Researcher: The target is a BolA family transcriptional regulator from Hyphomicrobiales.

Target sequence: MSLQSRIETKLTAAFSPERLVVVNESHLHAGHHPDIDGTGETHMRVRIVSSAFIGMSRIARHRAINEILKSEIDAGLHALAIEPAVPGETTRW

Starting nanobody, numbered sequentially along the chain: EVQLVESGGGLVQPGGSLRLSCAASGFTLSSYTSAWYRQAPGKGRELVAGINVYGGTAYADSVKGRFTISRDNAKNTLYLQMNSLRPEDTAVYYCAALRLAATAARVAEKYWGQGTLVTVSS

Backbone model:
């Protein structure tokens, strides 16, 4: 199972999101670090809309998502960008 | 058996008020993030207002200042006070409750009511 698929599965189960988009951006970072060749799954972006975030600060939303994805982060994910929203909040995506 | 039952919908003139109720049974509503959604004919379901376990709220921009969500823990009931109603508020209104999974091994619990119709028409 790919890292993208694991992230999708975990966030779906934890937050019952109304919208979830997980993007592998690793190809955009080739050559930024000697150990990063632009292949694989090292840089991920999460765009998530869930009523679970109602009344939560942006920091609290990020923390909740990081807690769910702790094992993936610990296993060597180089960057995780998180764009969390309540249904109906204005987003840039 | 888990149930959410909405009531209080009806026909009202523009500028009028209604109070919707959502009685929960089979679970403790205050342990869940609770919300009102609405769906107008031919449109998708949209969040109207929500309240989390700590009392934090969120409102759709279109209803801010007109609608108020509240929860009565003793009655296990969620409310939506709707004031200054407009024809565009016409929709079926749904109560929903969501409880986050504590770990990745558990699934979030999400329940829906069956809806109550609000019609705003002269």
């Amino acid at each position: 199972m790919s890292l993208q698929s694991r992230i999708e599965t975990k966030l779906t189960a934890a937050f019952s999101p109304e919208r979830l988009v997980v993007v592998n951006e690793s190809h955009l970072h080739a050559g930024h670090h000697p150990d990063i060749d632009g292949t694989g799954e090292t840089h991920m972006r999460v765009r998530i809309v869930s009523s679970a975030f109602i009344g939560m600060s942006r920091i609290a939303r990020h923390r909740a998502i990081n807690e769910i994805l702790k094992s993936e982060i610990d296993a060597g994910l180089h960057a995780l960008a998180i764009e969390p929203a309540v249904p109906g909040e204005t987003t840039r995506w | 058996e888990v149930q959410l039952v909405e009531s209080g919908g009806g026909l009202v003139q523009p500028g009028g008020s209604l109070r919707l109720s959502c009685a929960a049974s089979g679970f403790t509503l205050s342990s869940y993030t609770s919300a009102w959604y609405r769906q107008a004919p031919g449109k998708g379901r949209e969040l109207v207002a929500g309240i989390n376990v700590y009392g934090g709220t969120a409102y759709a921009d279109s209803v801010k200042g007109r609608f108020t969500i509240s929860r009565d823990n003793a009655k296990n009931t969620l409310y939506l006070q709707m004031n200054s109603l407009r024809p565009e508020d016409t929709a079926v209104y749904y109560c929903a409750a969501l409880r986050l999974a504590a770990t990745a091994a558990r699934v979030a619990e999400k329940y829906w009511g069956q809806g109550t119709l609000v019609t705003v028409s002269s």

Modeller: All structures and binding outcomes here are computed, and none is measured.

Researcher: Tell me whether asparagine in place of the binder's Ala108, in CDR3, leaves it holding the target better or worse than the starting design.

Modeller: Worse, by prediction. Ala108 makes a backbone-to-backbone hydrogen bond with target Ala13. The variant has no reliably placed complex, so contacts cannot explain the loss. The starting design remains the current lead.

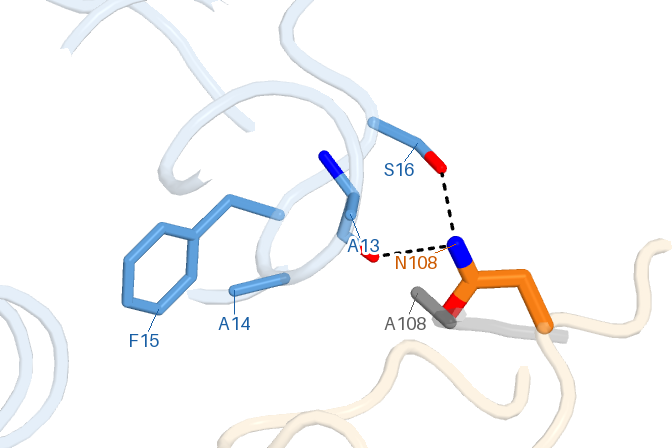
Asparagine (orange) in place of binder Ala108 (gray), with target Ala13, Ala14, Phe15 and Ser16 (blue). Here and below, any dashes link polar atoms that lie close in one sampled model; a bond that most other predictions lack is treated as absent in the text.

Researcher: Is the binder improved by glycine in place of its Ala104, also in CDR3?

Modeller: It appears not; predicted binding worsens. Ala104 only grazes target Lys10 and Ile68, and with glycine the binding position becomes uncertain. Added backbone freedom may loosen the loop.

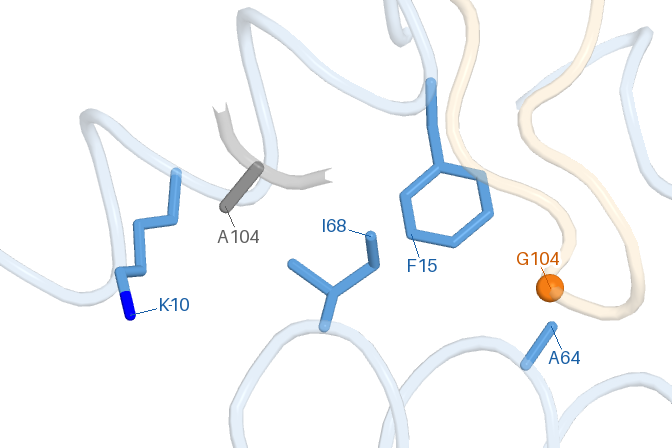
Glycine in place of binder Ala104, overlaid on the earlier pose, with target Lys10, Phe15, Ala64 and Ile68.

Researcher: Would alanine in place of the binder's Gly50, in CDR2, make it bind any differently?

Modeller: Yes, far more weakly in the prediction. Gly50 just brushes target Ile54, and the variant finds no dependable placement. There may be no room for even a methyl group.

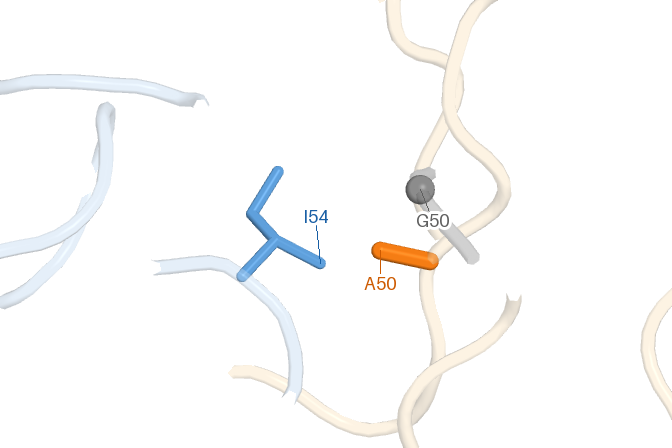
Alanine in place of binder Gly50, with target Ile54.

Researcher: Tell me whether tryptophan in place of the binder's Ala58, in CDR2, helps or hurts.

Modeller: It helps predicted binding, and this becomes the current lead. Alanine scarcely reaches target Ile54, whereas tryptophan lies against target Val86, Gly88 and Glu89. Its broad ring plausibly covers a loop beyond alanine's reach. Binder Lys110 also gains a salt bridge with target Glu18.

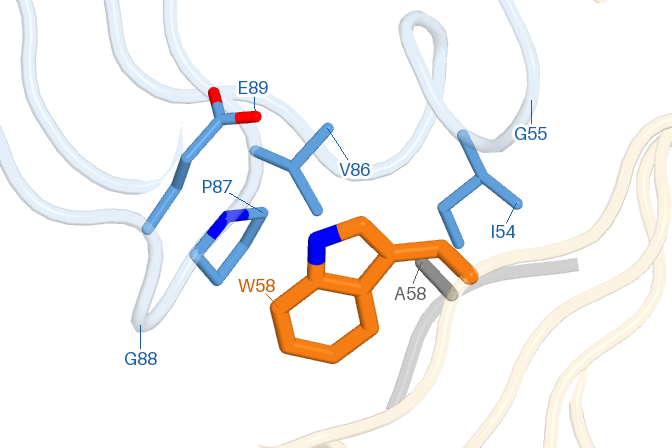
Tryptophan in place of binder Ala58, with target Ile54, Val86, Gly88 and Glu89.

Researcher: Is the binder improved by methionine in place of its Gly56, in CDR2, with valine in place of its Ala101, in CDR3?

Modeller: Apparently not; modelled binding is far worse. Gly56 skims target Gly55, while Ala101 rests against target Ala14 and hydrogen-bonds to it, backbone to backbone. No trustworthy complex emerges, and either larger side chain could be responsible.

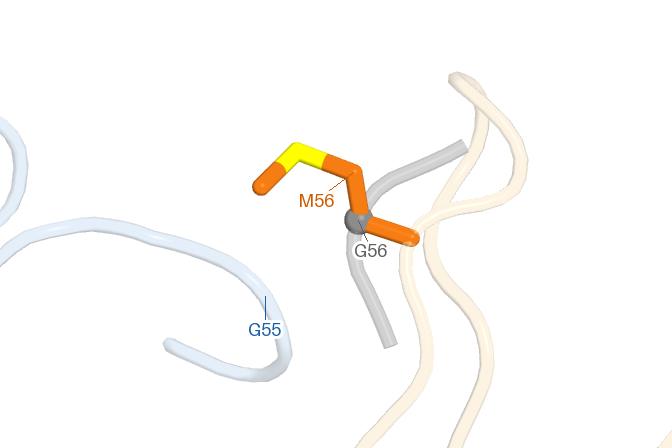
Methionine in place of binder Gly56, with target Gly55.

Researcher: Would phenylalanine in place of Ala102 and asparagine in place of Ala108, both in the binder's CDR3, alter binding?

Modeller: Yes, it is predicted to strengthen, and both changes join the current lead. Ala102 hardly meets target Glu67 and Ile68, while Phe102 packs against target Phe15. Asn108 trades alanine's contacts with target Ala13 and Ala14 for a hydrogen bond to target Ser16. Binder Leu47 loses its contact with target Pro87, and the Lys110 salt bridge goes. Aromatic packing may drive the gain, since asparagine alone hurts in an earlier background, but no trial isolates Phe102.

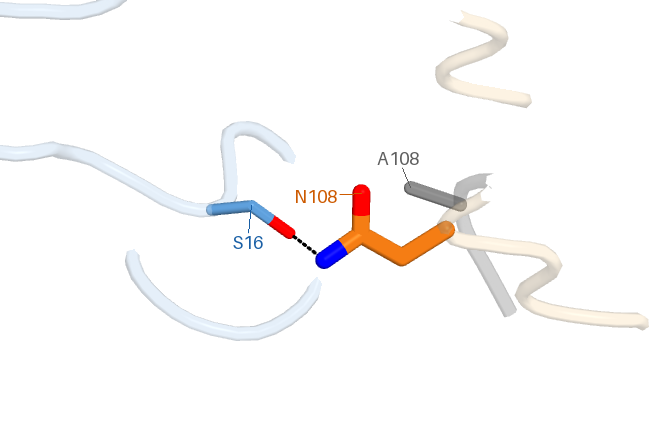
Asparagine in place of binder Ala108, with the old binder overlaid on the new pose beside target Ser16.

Researcher: Does the binder fare better or worse than the current lead with arginine in place of its Gly56?

Modeller: Worse, as computed. Arginine turns a glancing contact with target Gly55 into packing, and binder Leu47 regains target Pro87. These added contacts do not explain the decline.

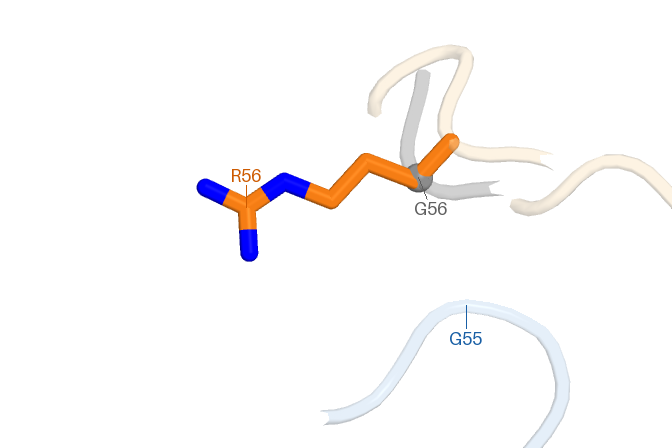
Arginine in place of binder Gly56, with target Gly55.

Researcher: Does the binder benefit from histidine in place of its Gly56, with isoleucine in place of its Arg106, in CDR3?

Modeller: It seems not; predicted binding falls. His56 lies against target Gly55 and hydrogen-bonds to its backbone, while neither residue at binder position 106 holds a steady contact. Binder Leu47 regains target Pro87, but Trp58 loses target Gly88. The effects of the two changes cannot be separated.

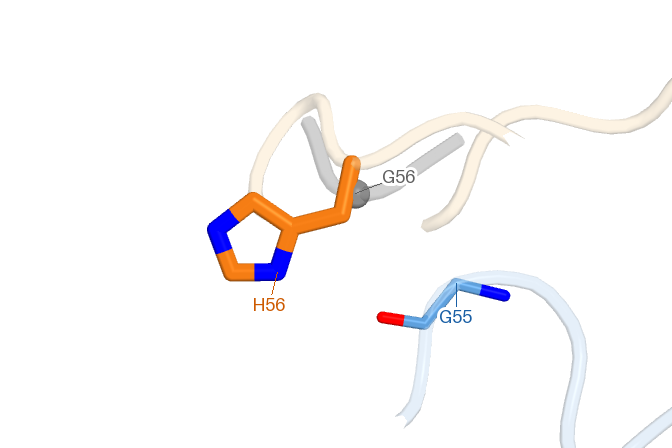
Histidine in place of binder Gly56, with target Gly55.

Researcher: Would glycine in place of the binder's Asn52, in CDR2, make a difference?

Modeller: Yes, much weaker binding is expected. Asn52 hydrogen-bonds to the backbone of target Ile54 and Gly55 and sits against Gly55. Glycine has no side chain to do this, and the variant cannot be placed with confidence, suggesting that the amide is an anchor.

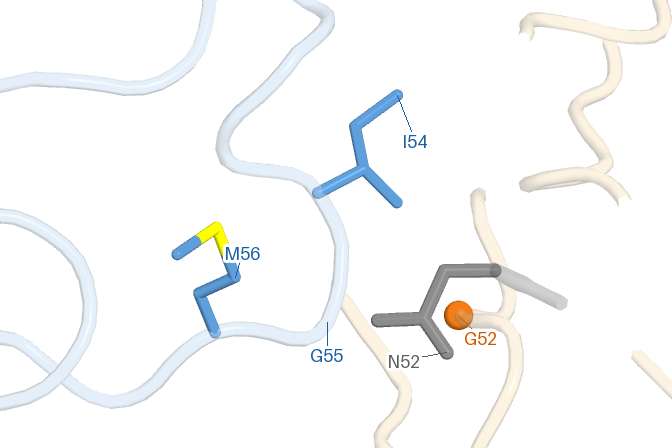
Glycine in place of binder Asn52, with target Ile54, Gly55 and Met56.

Researcher: Tell me whether serine in place of Ile51 and leucine in place of Gly56, both in the binder's CDR2, leave it with a better or worse hold on the target.

Modeller: Far worse, by prediction. The original residues only brush target Ile54 and Gly55, respectively, and the variant has no convincing pose. Serine may weaken the loop's hydrophobic support, or leucine may strain a turn suited to glycine.

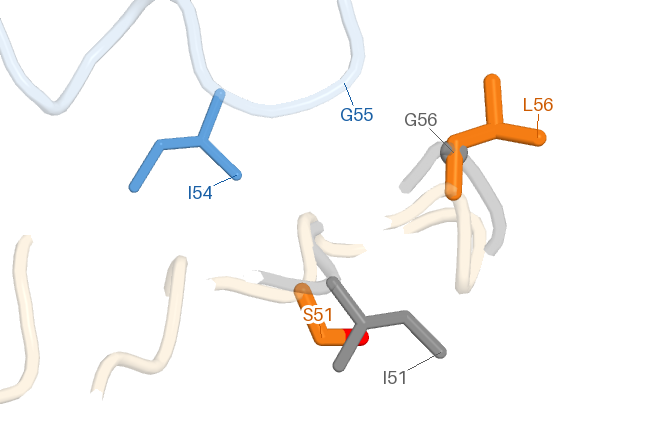
Serine in place of binder Ile51 and leucine in place of binder Gly56, with target Ile54 and Gly55.

Researcher: Is the binder improved by leucine in place of its Trp58?

Modeller: It appears not; computed binding drops sharply. In the current lead, Trp58 covers target Val86, Gly88 and Glu89 and hydrogen-bonds to Glu89. Leucine offers neither a flat ring nor a side-chain donor, and its complex is uncertain. Hydrophobicity alone seems insufficient.

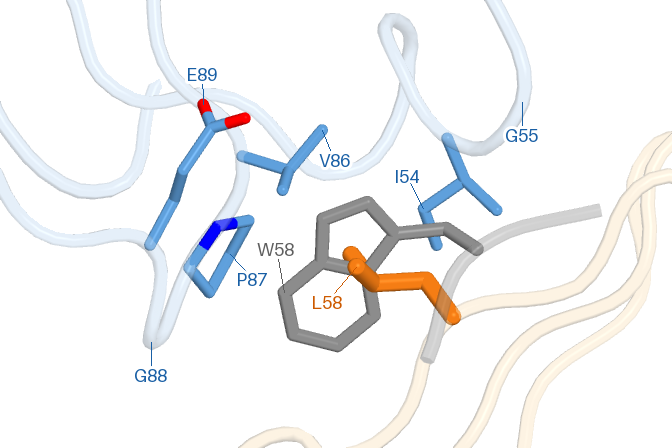
Leucine in place of binder Trp58, with target Val86, Gly88 and Glu89.

Researcher: Would phenylalanine in place of the binder's Leu100, in CDR3, make it bind any differently?

Modeller: Yes, far more strongly in the prediction, making this the current lead. Leucine packs against target Ala52; phenylalanine also reaches target Phe15 and Ser51. Binder Ala101 recovers its backbone hydrogen bond and packing with target Ala14, which Phe102 now contacts too, though Asn108 loses its bond to target Ser16. The larger ring probably fills this patch better and helps seat its neighbours.

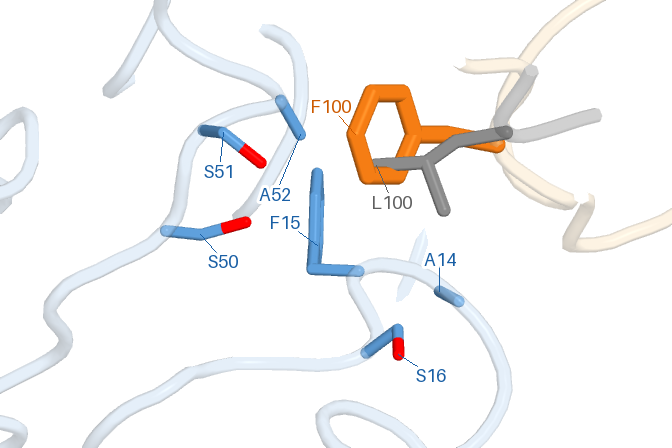
Phenylalanine in place of binder Leu100, with target Ala14, Phe15, Ser51 and Ala52.

Researcher: Does histidine in place of the binder's Trp58 leave it binding the target better or worse than the current lead?

Modeller: Worse, as modelled. Histidine keeps the packing against target Val86 and Glu89 but loses Gly88 and the hydrogen bond to Glu89, so its ring may be too small. Binder Phe100 gains contact with target Ser16, while Ala101 stops packing against target Ala14.

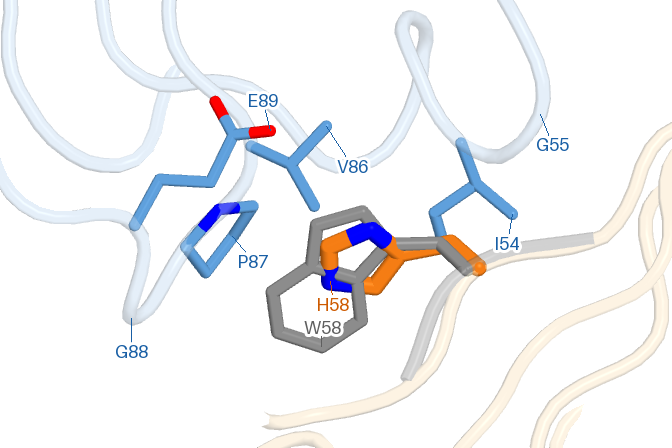
Histidine in place of binder Trp58, with target Val86, Gly88 and Glu89.

Researcher: Is arginine in place of the binder's Trp58 an improvement?

Modeller: Apparently not; predicted binding is far weaker. Arginine also retains target Val86 and Glu89 while losing Gly88 and the hydrogen bond, and no salt bridge to Glu89 appears. Binder Ala101 and Phe102 lose contacts with target Ala14, although Asn108 regains its bond to target Ser16. A flexible charged chain seems a poor substitute for the broad ring.

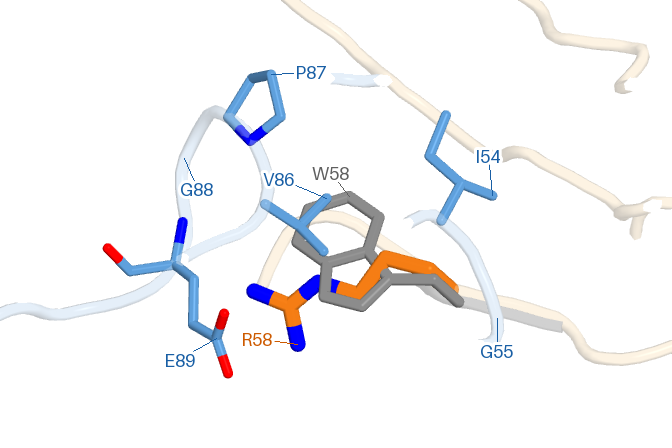
Arginine in place of binder Trp58, with target Val86, Gly88 and Glu89.

Researcher: Would aspartate in place of the binder's Asn52 alter binding?

Modeller: Yes, it is predicted to weaken greatly, and no reliable pose remains. Aspartate is similar in size but cannot donate hydrogen bonds as the amide does. That, or its charge, probably suits the backbone of target Ile54 and Gly55 poorly.

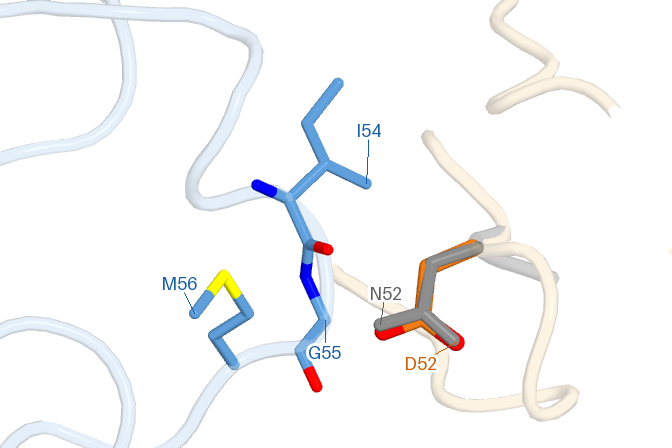
Aspartate in place of binder Asn52, overlaid on the earlier pose, with target Ile54, Gly55 and Met56.

Researcher: Tell me whether leucine in place of the binder's Ile51 tightens or loosens its hold on the target.

Modeller: Neither; predicted binding looks about equal, and the current lead stays. Both residues only graze target Ile54, and their similar hydrophobic bulk may support the loop equally well.

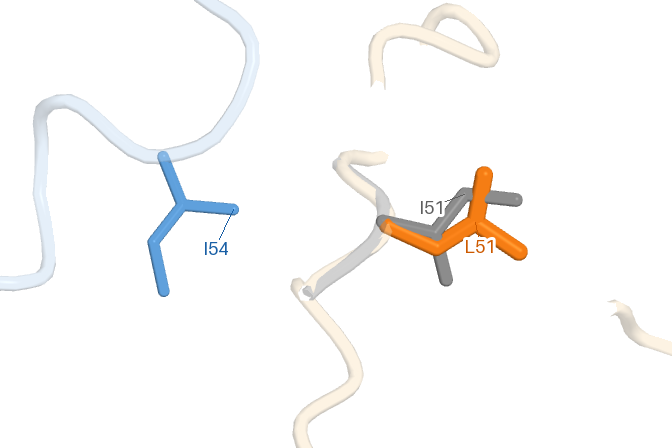
Leucine in place of binder Ile51, with target Ile54.

Researcher: Which design is best overall?

Modeller: The one carrying Trp58, Phe100, Phe102 and Asn108. Its interface is confidently modelled, and it is predicted to bind far better than the start.

Final sequence: EVQLVESGGGLVQPGGSLRLSCAASGFTLSSYTSAWYRQAPGKGRELVAGINVYGGTWYADSVKGRFTISRDNAKNTLYLQMNSLRPEDTAVYYCAALRFAFTAARVNEKYWGQGTLVTVSS

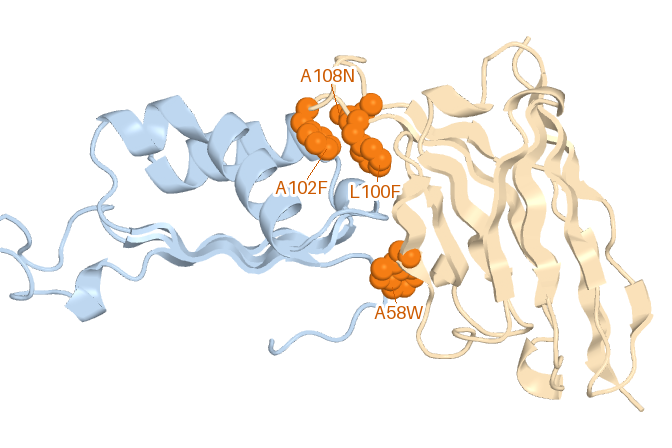
The final complex, with the target pale blue, the binder pale orange and side chains that differ from the start as orange spheres.

Researcher: What does this target want from a binder?

Modeller: The predictions favor aromatic side chains on two patches. Binder Trp58 spans target Val86, Gly88 and Glu89, donating a hydrogen bond to Glu89. Binder Phe100 and Phe102 gather around target Phe15 and Ala52, with Phe102 also reaching target Met56, Ala64 and Ile68 in the final complex.

They also favor hydrogen bonds to the target's backbone: from binder Asn52's neutral amide to target Ile54 and Gly55, and from the backbone of binder Ala101 and Phe102 to target Ala14. Binder Asn108 bonds to target Ala13, though its own benefit is unproven, and binder Thr33 and Leu47 pack against target Ile54.

On the binder, the predictions argue against leucine, histidine or arginine at 58, glycine or aspartate at 52, alanine at 50 and glycine at 104. They also favor keeping Gly56: every variant replacing it fares worse, even those with added contacts, although only arginine is tried alone.